Student: What chemical problem does this site on the SirA-like protein from Gammaproteobacteria pose?

Tutor: It spans a helix, a loop and a strand, mixing nonpolar side chains with polar and charged ones. A binder has to cover the greasy parts without leaving buried polar groups short of partners. Ours is a nanobody, and its structures and every effect we discuss come from computed predictions, not measurements.

Student: Here are the starting sequences, each numbered sequentially rather than by an antibody scheme.

Target: MIIAKTIDAKGLSCPLPLLKAKQGLHQIDAGECVEVLATDAGSVRDFHAFVALTAHVMVEFLEHQDHYRYVIQKA

Nanobody: QVQLQESGGGLVQPGGSLRLSCAASGLTSSTLAMGWFRQAPGKEREFVAMILRHVDVTDYADSVKGRFTISRDNGKNTVYLQMDSLKPEDTAVYYCAALRRYSAGRVRPSDVDSWGQGTQVTVSS

How do they meet?

Tutor: The binder's CDR2 loop lies against the helix around target His48. In CDR3, Tyr102 reaches from that helix to target Met58 on the strand, which Leu32 of CDR1 also touches. All substitutions are in the binder.

Student: What happens with valine in place of Ser29 and isoleucine in place of Val55?

Tutor: The pair brings a predicted gain and becomes the running best. Position 29 only grazes target Phe61 and Leu62 either way. Ile55 keeps valine's contacts with target Arg45 and His48 and extends to Ala49. Binder Ala104 gains a backbone hydrogen bond with target Thr54, while some contacts with target Val44, Ala52 and Phe61 fade. Isoleucine's extra carbon may improve the fit, but neither substitution is tested alone.

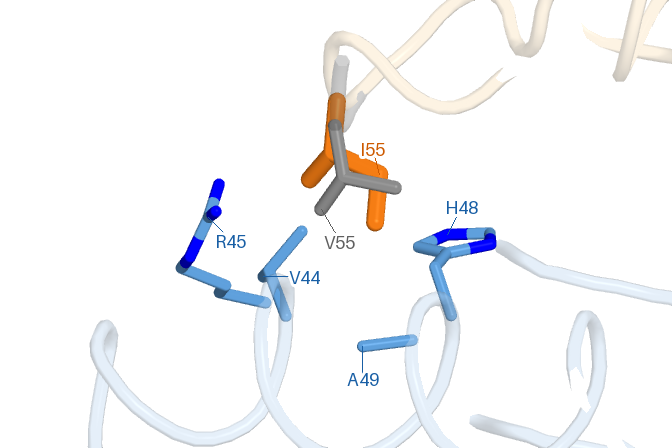
Isoleucine (orange) in place of Val55 (gray), with target Val44, Arg45, His48 and Ala49 in blue. The close-ups each come from a single predicted structure, whose polar contacts are dashed; the discussion ignores those that don't recur across predictions.

Student: And asparagine in place of Leu32, with arginine in place of His54?

Tutor: A large predicted loss. Leu32 rests on target Met58, and His54 on target His48 and Phe61; with both replaced, the binder has no reliable placement. Both add polarity beside nonpolar surface, so either could be responsible.

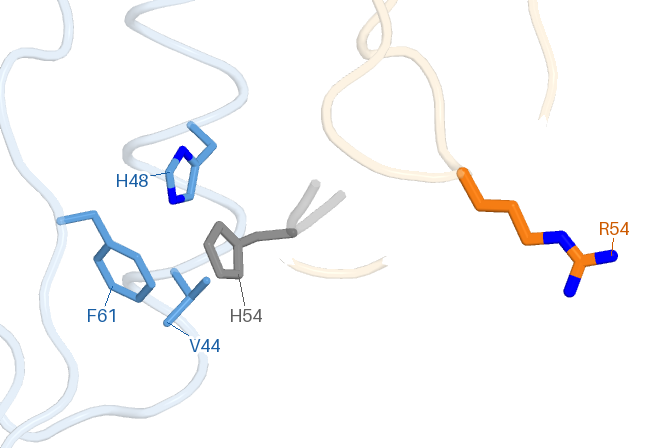
Arginine in place of His54, overlaid on the earlier pose, with target Val44, His48 and Phe61.

Student: What about leucine in place of Ile55, plus phenylalanine in place of Arg106?

Tutor: This candidate suffers a large predicted loss. Ile55 lies along the target helix and Arg106 touches target Ala55, but the variant's binding mode is uncertain. Leucine branches differently and phenylalanine adds a rigid ring, and their effects cannot be separated.

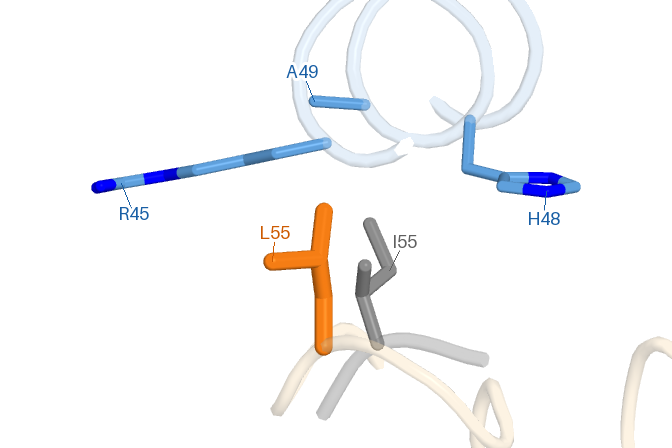
Leucine in place of Ile55, with target Arg45, His48 and Ala49.

Student: How does alanine in place of Ser103 fare?

Tutor: It gives a predicted loss. Alanine touches target Val57 as serine does, but neighboring Ala104 loses its packing against target Thr54. The serine hydroxyl may help position this stretch of CDR3.

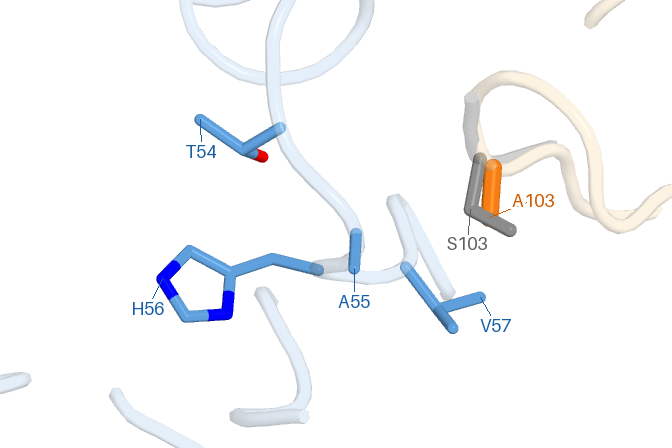
Alanine in place of Ser103, with target Thr54, Ala55, His56 and Val57.

Student: Suppose we put tyrosine in place of His54.

Tutor: The predicted loss is large. Histidine sits against target His48 and Phe61, whereas the tyrosine candidate cannot be placed with confidence. Tyrosine is also aromatic, so perhaps its greater length is the difficulty.

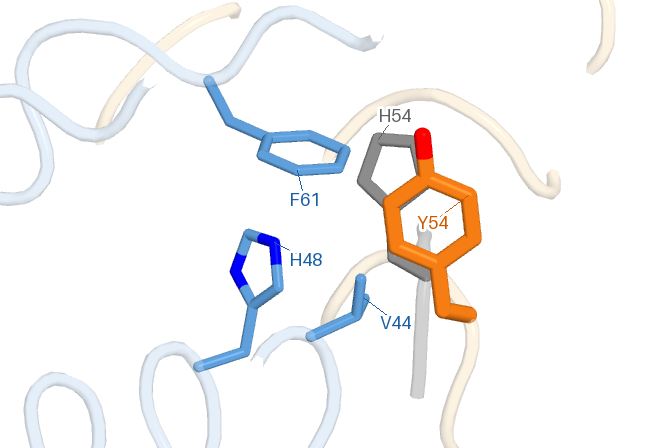
Tyrosine in place of His54, overlaid on the earlier pose, with target Val44, His48 and Phe61.

Student: What of tyrosine in place of Leu32 and serine in place of Tyr102?

Tutor: Together they cause a large predicted loss, with no dependable pose. Tyr102 hydrogen-bonds to target His48, covers Val51, Ala52 and Met58, and pairs its backbone with that of Met58. Serine is too short to span that surface, though tyrosine at 32 might also crowd target Met58.

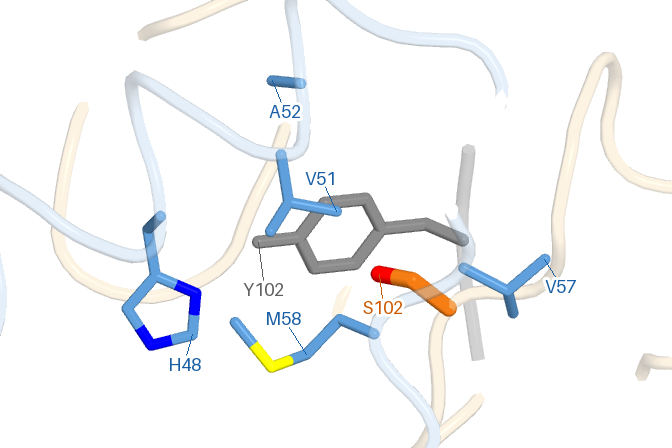
Serine in place of Tyr102, overlaid on the earlier pose, with target His48, Val51, Ala52, Val57 and Met58.

Student: And glycine in place of Arg106?

Tutor: That is a predicted gain, and the new running best. Arginine's contact with target Ala55 goes and glycine makes no lasting one, but binder Arg101 now reaches target Val59. Removing the side chain, or freeing the backbone, may let CDR3 settle better.

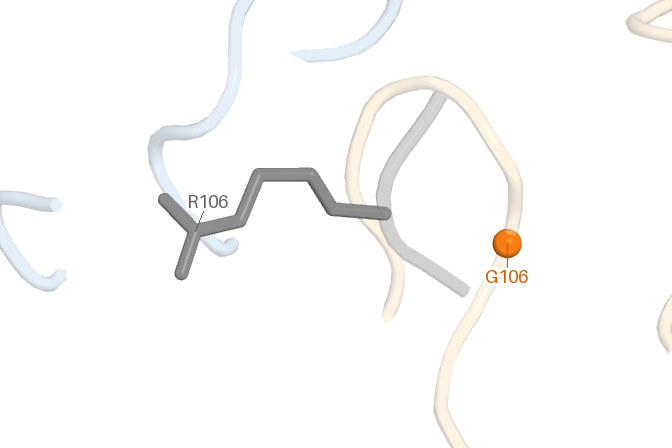
Glycine in place of Arg106, with the old binder overlaid on the new pose and no target residue close enough to draw.

Student: What does leucine in place of Tyr102 do?

Tutor: It produces a large predicted loss. Tyrosine's bond to target His48 and its packing across helix and strand give way to an uncertain pose. Leucine is hydrophobic but has neither ring nor hydroxyl, which suggests that greasiness alone is insufficient here.

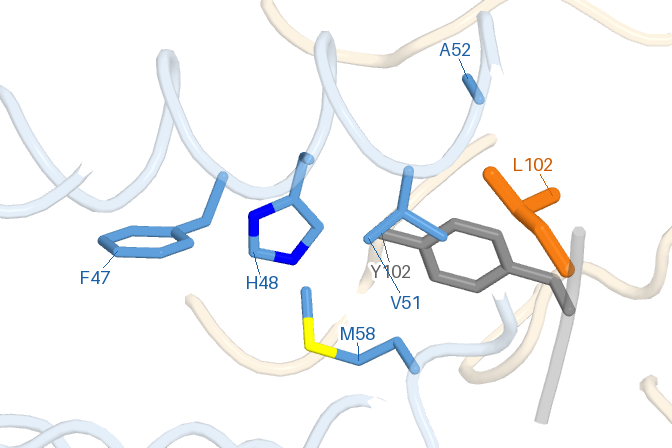
Leucine in place of Tyr102, with target Phe47, His48, Val51, Ala52 and Met58.

Student: How about methionine in place of Ser103 and tryptophan in place of Ala104?

Tutor: A large loss is predicted, and no clear docking emerges. Ser103 nestles against target Ala55 and Val57, while Ala104 touches target Leu53 and bonds to the Thr54 backbone. Added bulk at either position could pry the main chains apart.

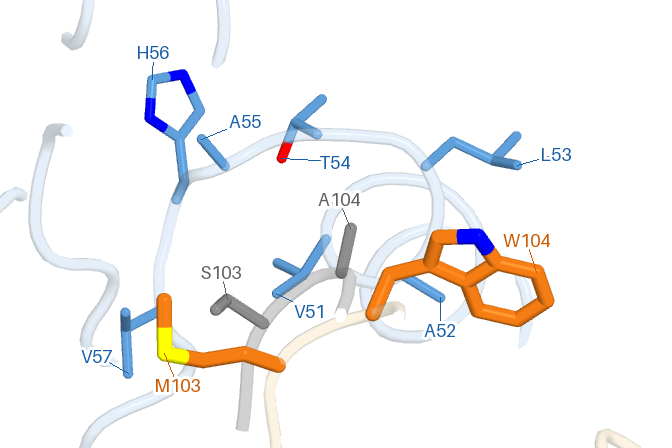
Methionine in place of Ser103 and tryptophan in place of Ala104, with target Val51 through Val57.

Student: And phenylalanine in place of Leu32?

Tutor: That alone brings a large predicted loss. Leucine lies against target Met58 and Glu60, while the phenylalanine candidate has no trustworthy placement. A broad, rigid ring may fit this part of the strand poorly.

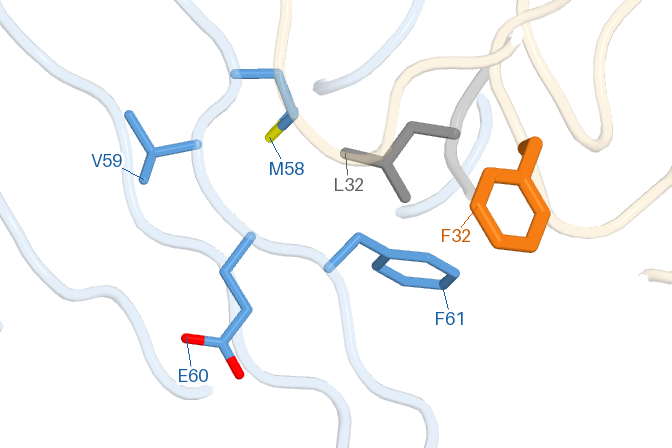
Phenylalanine in place of Leu32, overlaid on the earlier pose, with target Met58 through Phe61.

Student: What comes of arginine in place of Ala104?

Tutor: A predicted gain makes this candidate the running best. Arginine keeps alanine's contacts with target Leu53 and Thr54, including the backbone pairing, and adds a hydrogen bond to the Leu53 backbone. Carbonyls at the end of a helix often lack partners, which plausibly suits a flexible, positively charged donor.

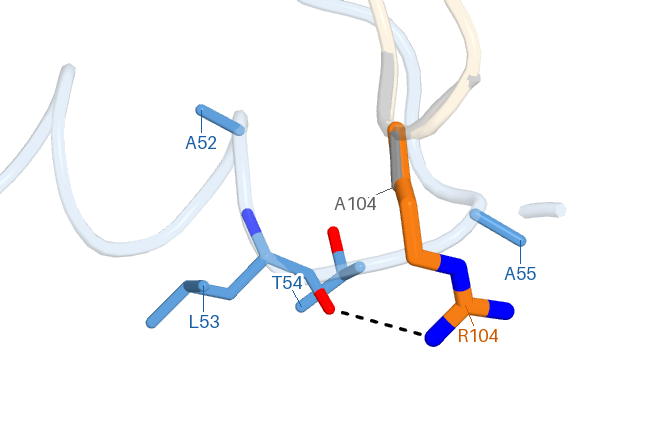
Arginine in place of Ala104, with target Ala52, Leu53, Thr54 and Ala55.

Student: Then valine in place of Arg104?

Tutor: The result is a large predicted loss. Valine touches only target Ala52, giving up the bonds to Leu53 and Thr54. Binder Leu52, Tyr102 and Ser103 also lose contacts. Since alanine supports the backbone pairing, shortness is an unlikely cause; branching next to the backbone may distort the loop.

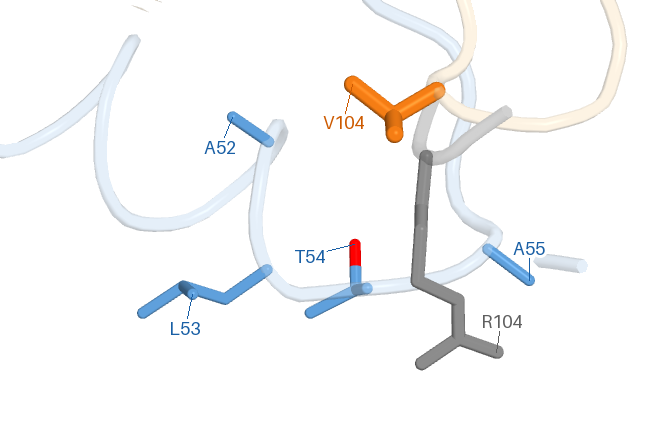
Valine in place of Arg104, with target Ala52, Leu53, Thr54 and Ala55.

Student: And aspartate in place of Arg104?

Tutor: Here the prediction is a large loss, with the pose left in doubt. Aspartate's side chain cannot donate arginine's hydrogen bond to target Leu53, and its negative charge probably sits badly near backbone carbonyls.

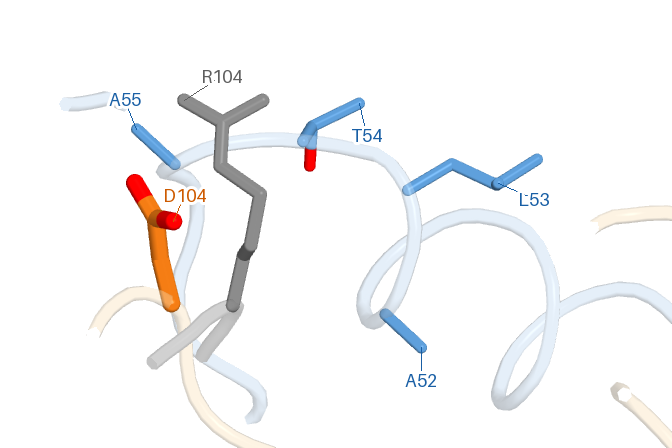
Aspartate in place of Arg104, with target Ala52, Leu53, Thr54 and Ala55.

Student: What about leucine in place of the binder's Val57?

Tutor: The prediction is essentially unchanged, so valine stays. Valine only brushes target Ala52, while leucine settles against both Ala49 and Ala52. The contacts do not explain why that extra coverage earns nothing.

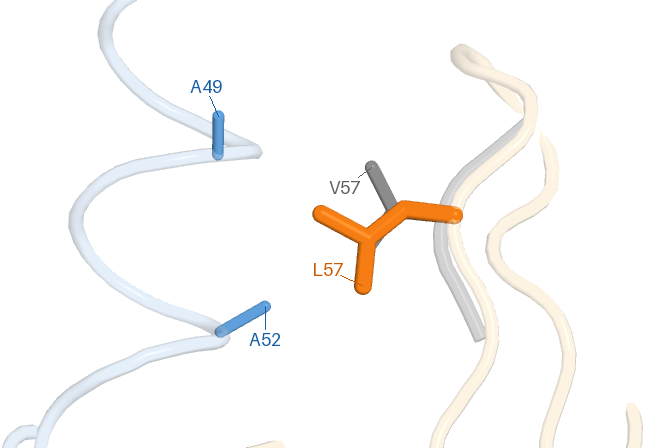
Leucine in place of binder Val57, with target Ala49 and Ala52.

Student: How does glutamate in place of Ile55 do?

Tutor: It leads to a large predicted loss. Isoleucine covers target Arg45, His48 and Ala49, and the glutamate candidate finds no convincing position. A salt bridge to Arg45 might seem available, but valine and isoleucine both fit here, suggesting that this spot prefers nonpolar packing.

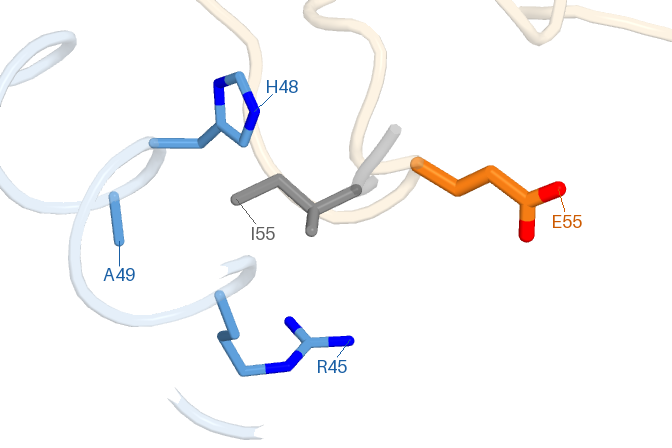
Glutamate in place of Ile55, overlaid on the earlier pose, with target Arg45, His48 and Ala49.

Student: And leucine in place of Arg101?

Tutor: We see a large predicted loss and an unresolved pose. Arginine lies against target Val57 and Val59, presumably through its hydrocarbon stem. Leucine might seem a natural match for valines, so these contacts do not explain the result; reach or charge may matter.

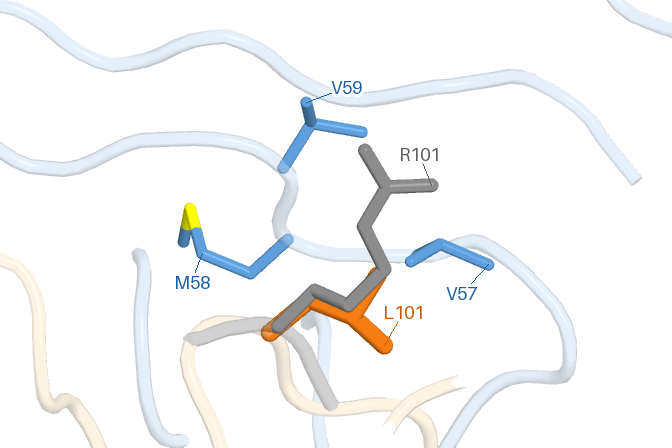
Leucine in place of Arg101, overlaid on the earlier pose, with target Val57, Met58 and Val59.

Student: What about isoleucine in place of Arg101, with leucine in place of Tyr102?

Tutor: The two give a large predicted loss. The original residues hold the target strand from Val57 to Val59, and no secure arrangement replaces theirs. Leucine at 102 is damaging by itself, so this says little about isoleucine.

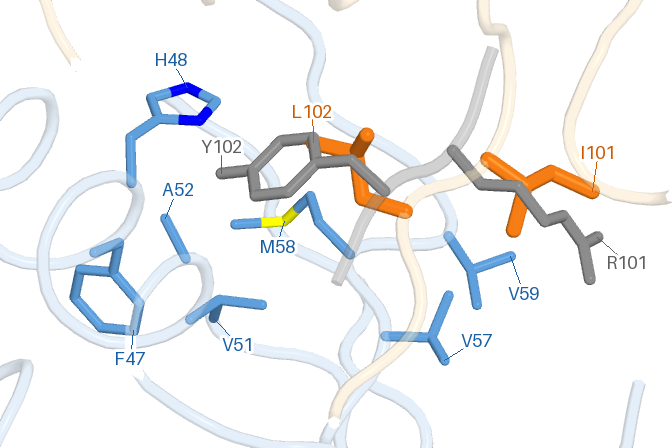
Isoleucine in place of Arg101 and leucine in place of Tyr102, overlaid on the earlier pose, with target His48, Val51, Ala52 and Val57 through Val59.

Student: And lysine in place of His54?

Tutor: Lysine incurs a large predicted loss. Histidine leans on target Phe61, but with lysine the binder's placement is unclear. Taken with the tyrosine and arginine candidates, this suggests that a compact ring suits the position better than a longer side chain.

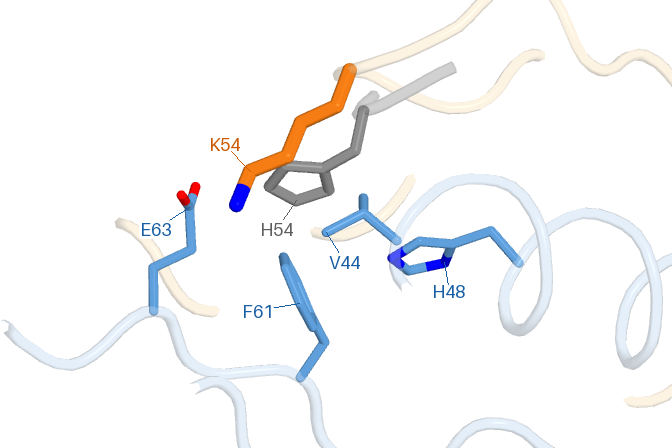
Lysine in place of His54, overlaid on the earlier pose, with target Val44, His48, Phe61 and Glu63.

Student: Which design is best overall?

Tutor: The one with valine in place of Ser29, isoleucine in place of Val55, arginine in place of Ala104 and glycine in place of Arg106. It shows a large predicted gain over the start, though its modelled interface is only moderately certain.

Final sequence: QVQLQESGGGLVQPGGSLRLSCAASGLTVSTLAMGWFRQAPGKEREFVAMILRHIDVTDYADSVKGRFTISRDNGKNTVYLQMDSLKPEDTAVYYCAALRRYSRGGVRPSDVDSWGQGTQVTVSS

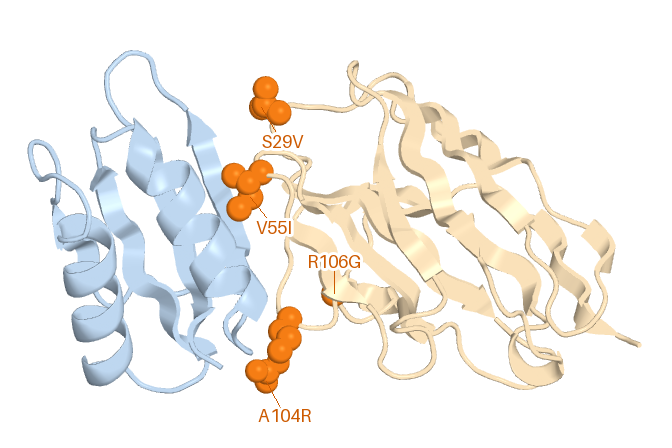
The final complex, with the target pale blue, the binder pale orange and side chains that differ from the start as orange spheres.

Student: So what does this target want from a binder?

Tutor: The predictions favor tyrosine at binder position 102, bridging target His48 and Met58. Around it they favor Arg101 over the strand's valines, a small polar Ser103 bonding to the target loop's backbone, Arg104 donating to the Leu53 backbone, and glycine at 106. On the helix, they favor nonpolar Ile55, alongside Leu52, whose replacement is untested. On the strand, they favor Leu32 and the compact ring of His54.

They disfavor an aromatic ring at 32, longer side chains at 54, negative charge at 55 or 104, valine at 104, alanine at 103, and leucine at 101 or 102. Extra contact alone brings no assured predicted gain, so preserve the backbone hydrogen bonds of CDR3 and match each side chain's shape to its spot.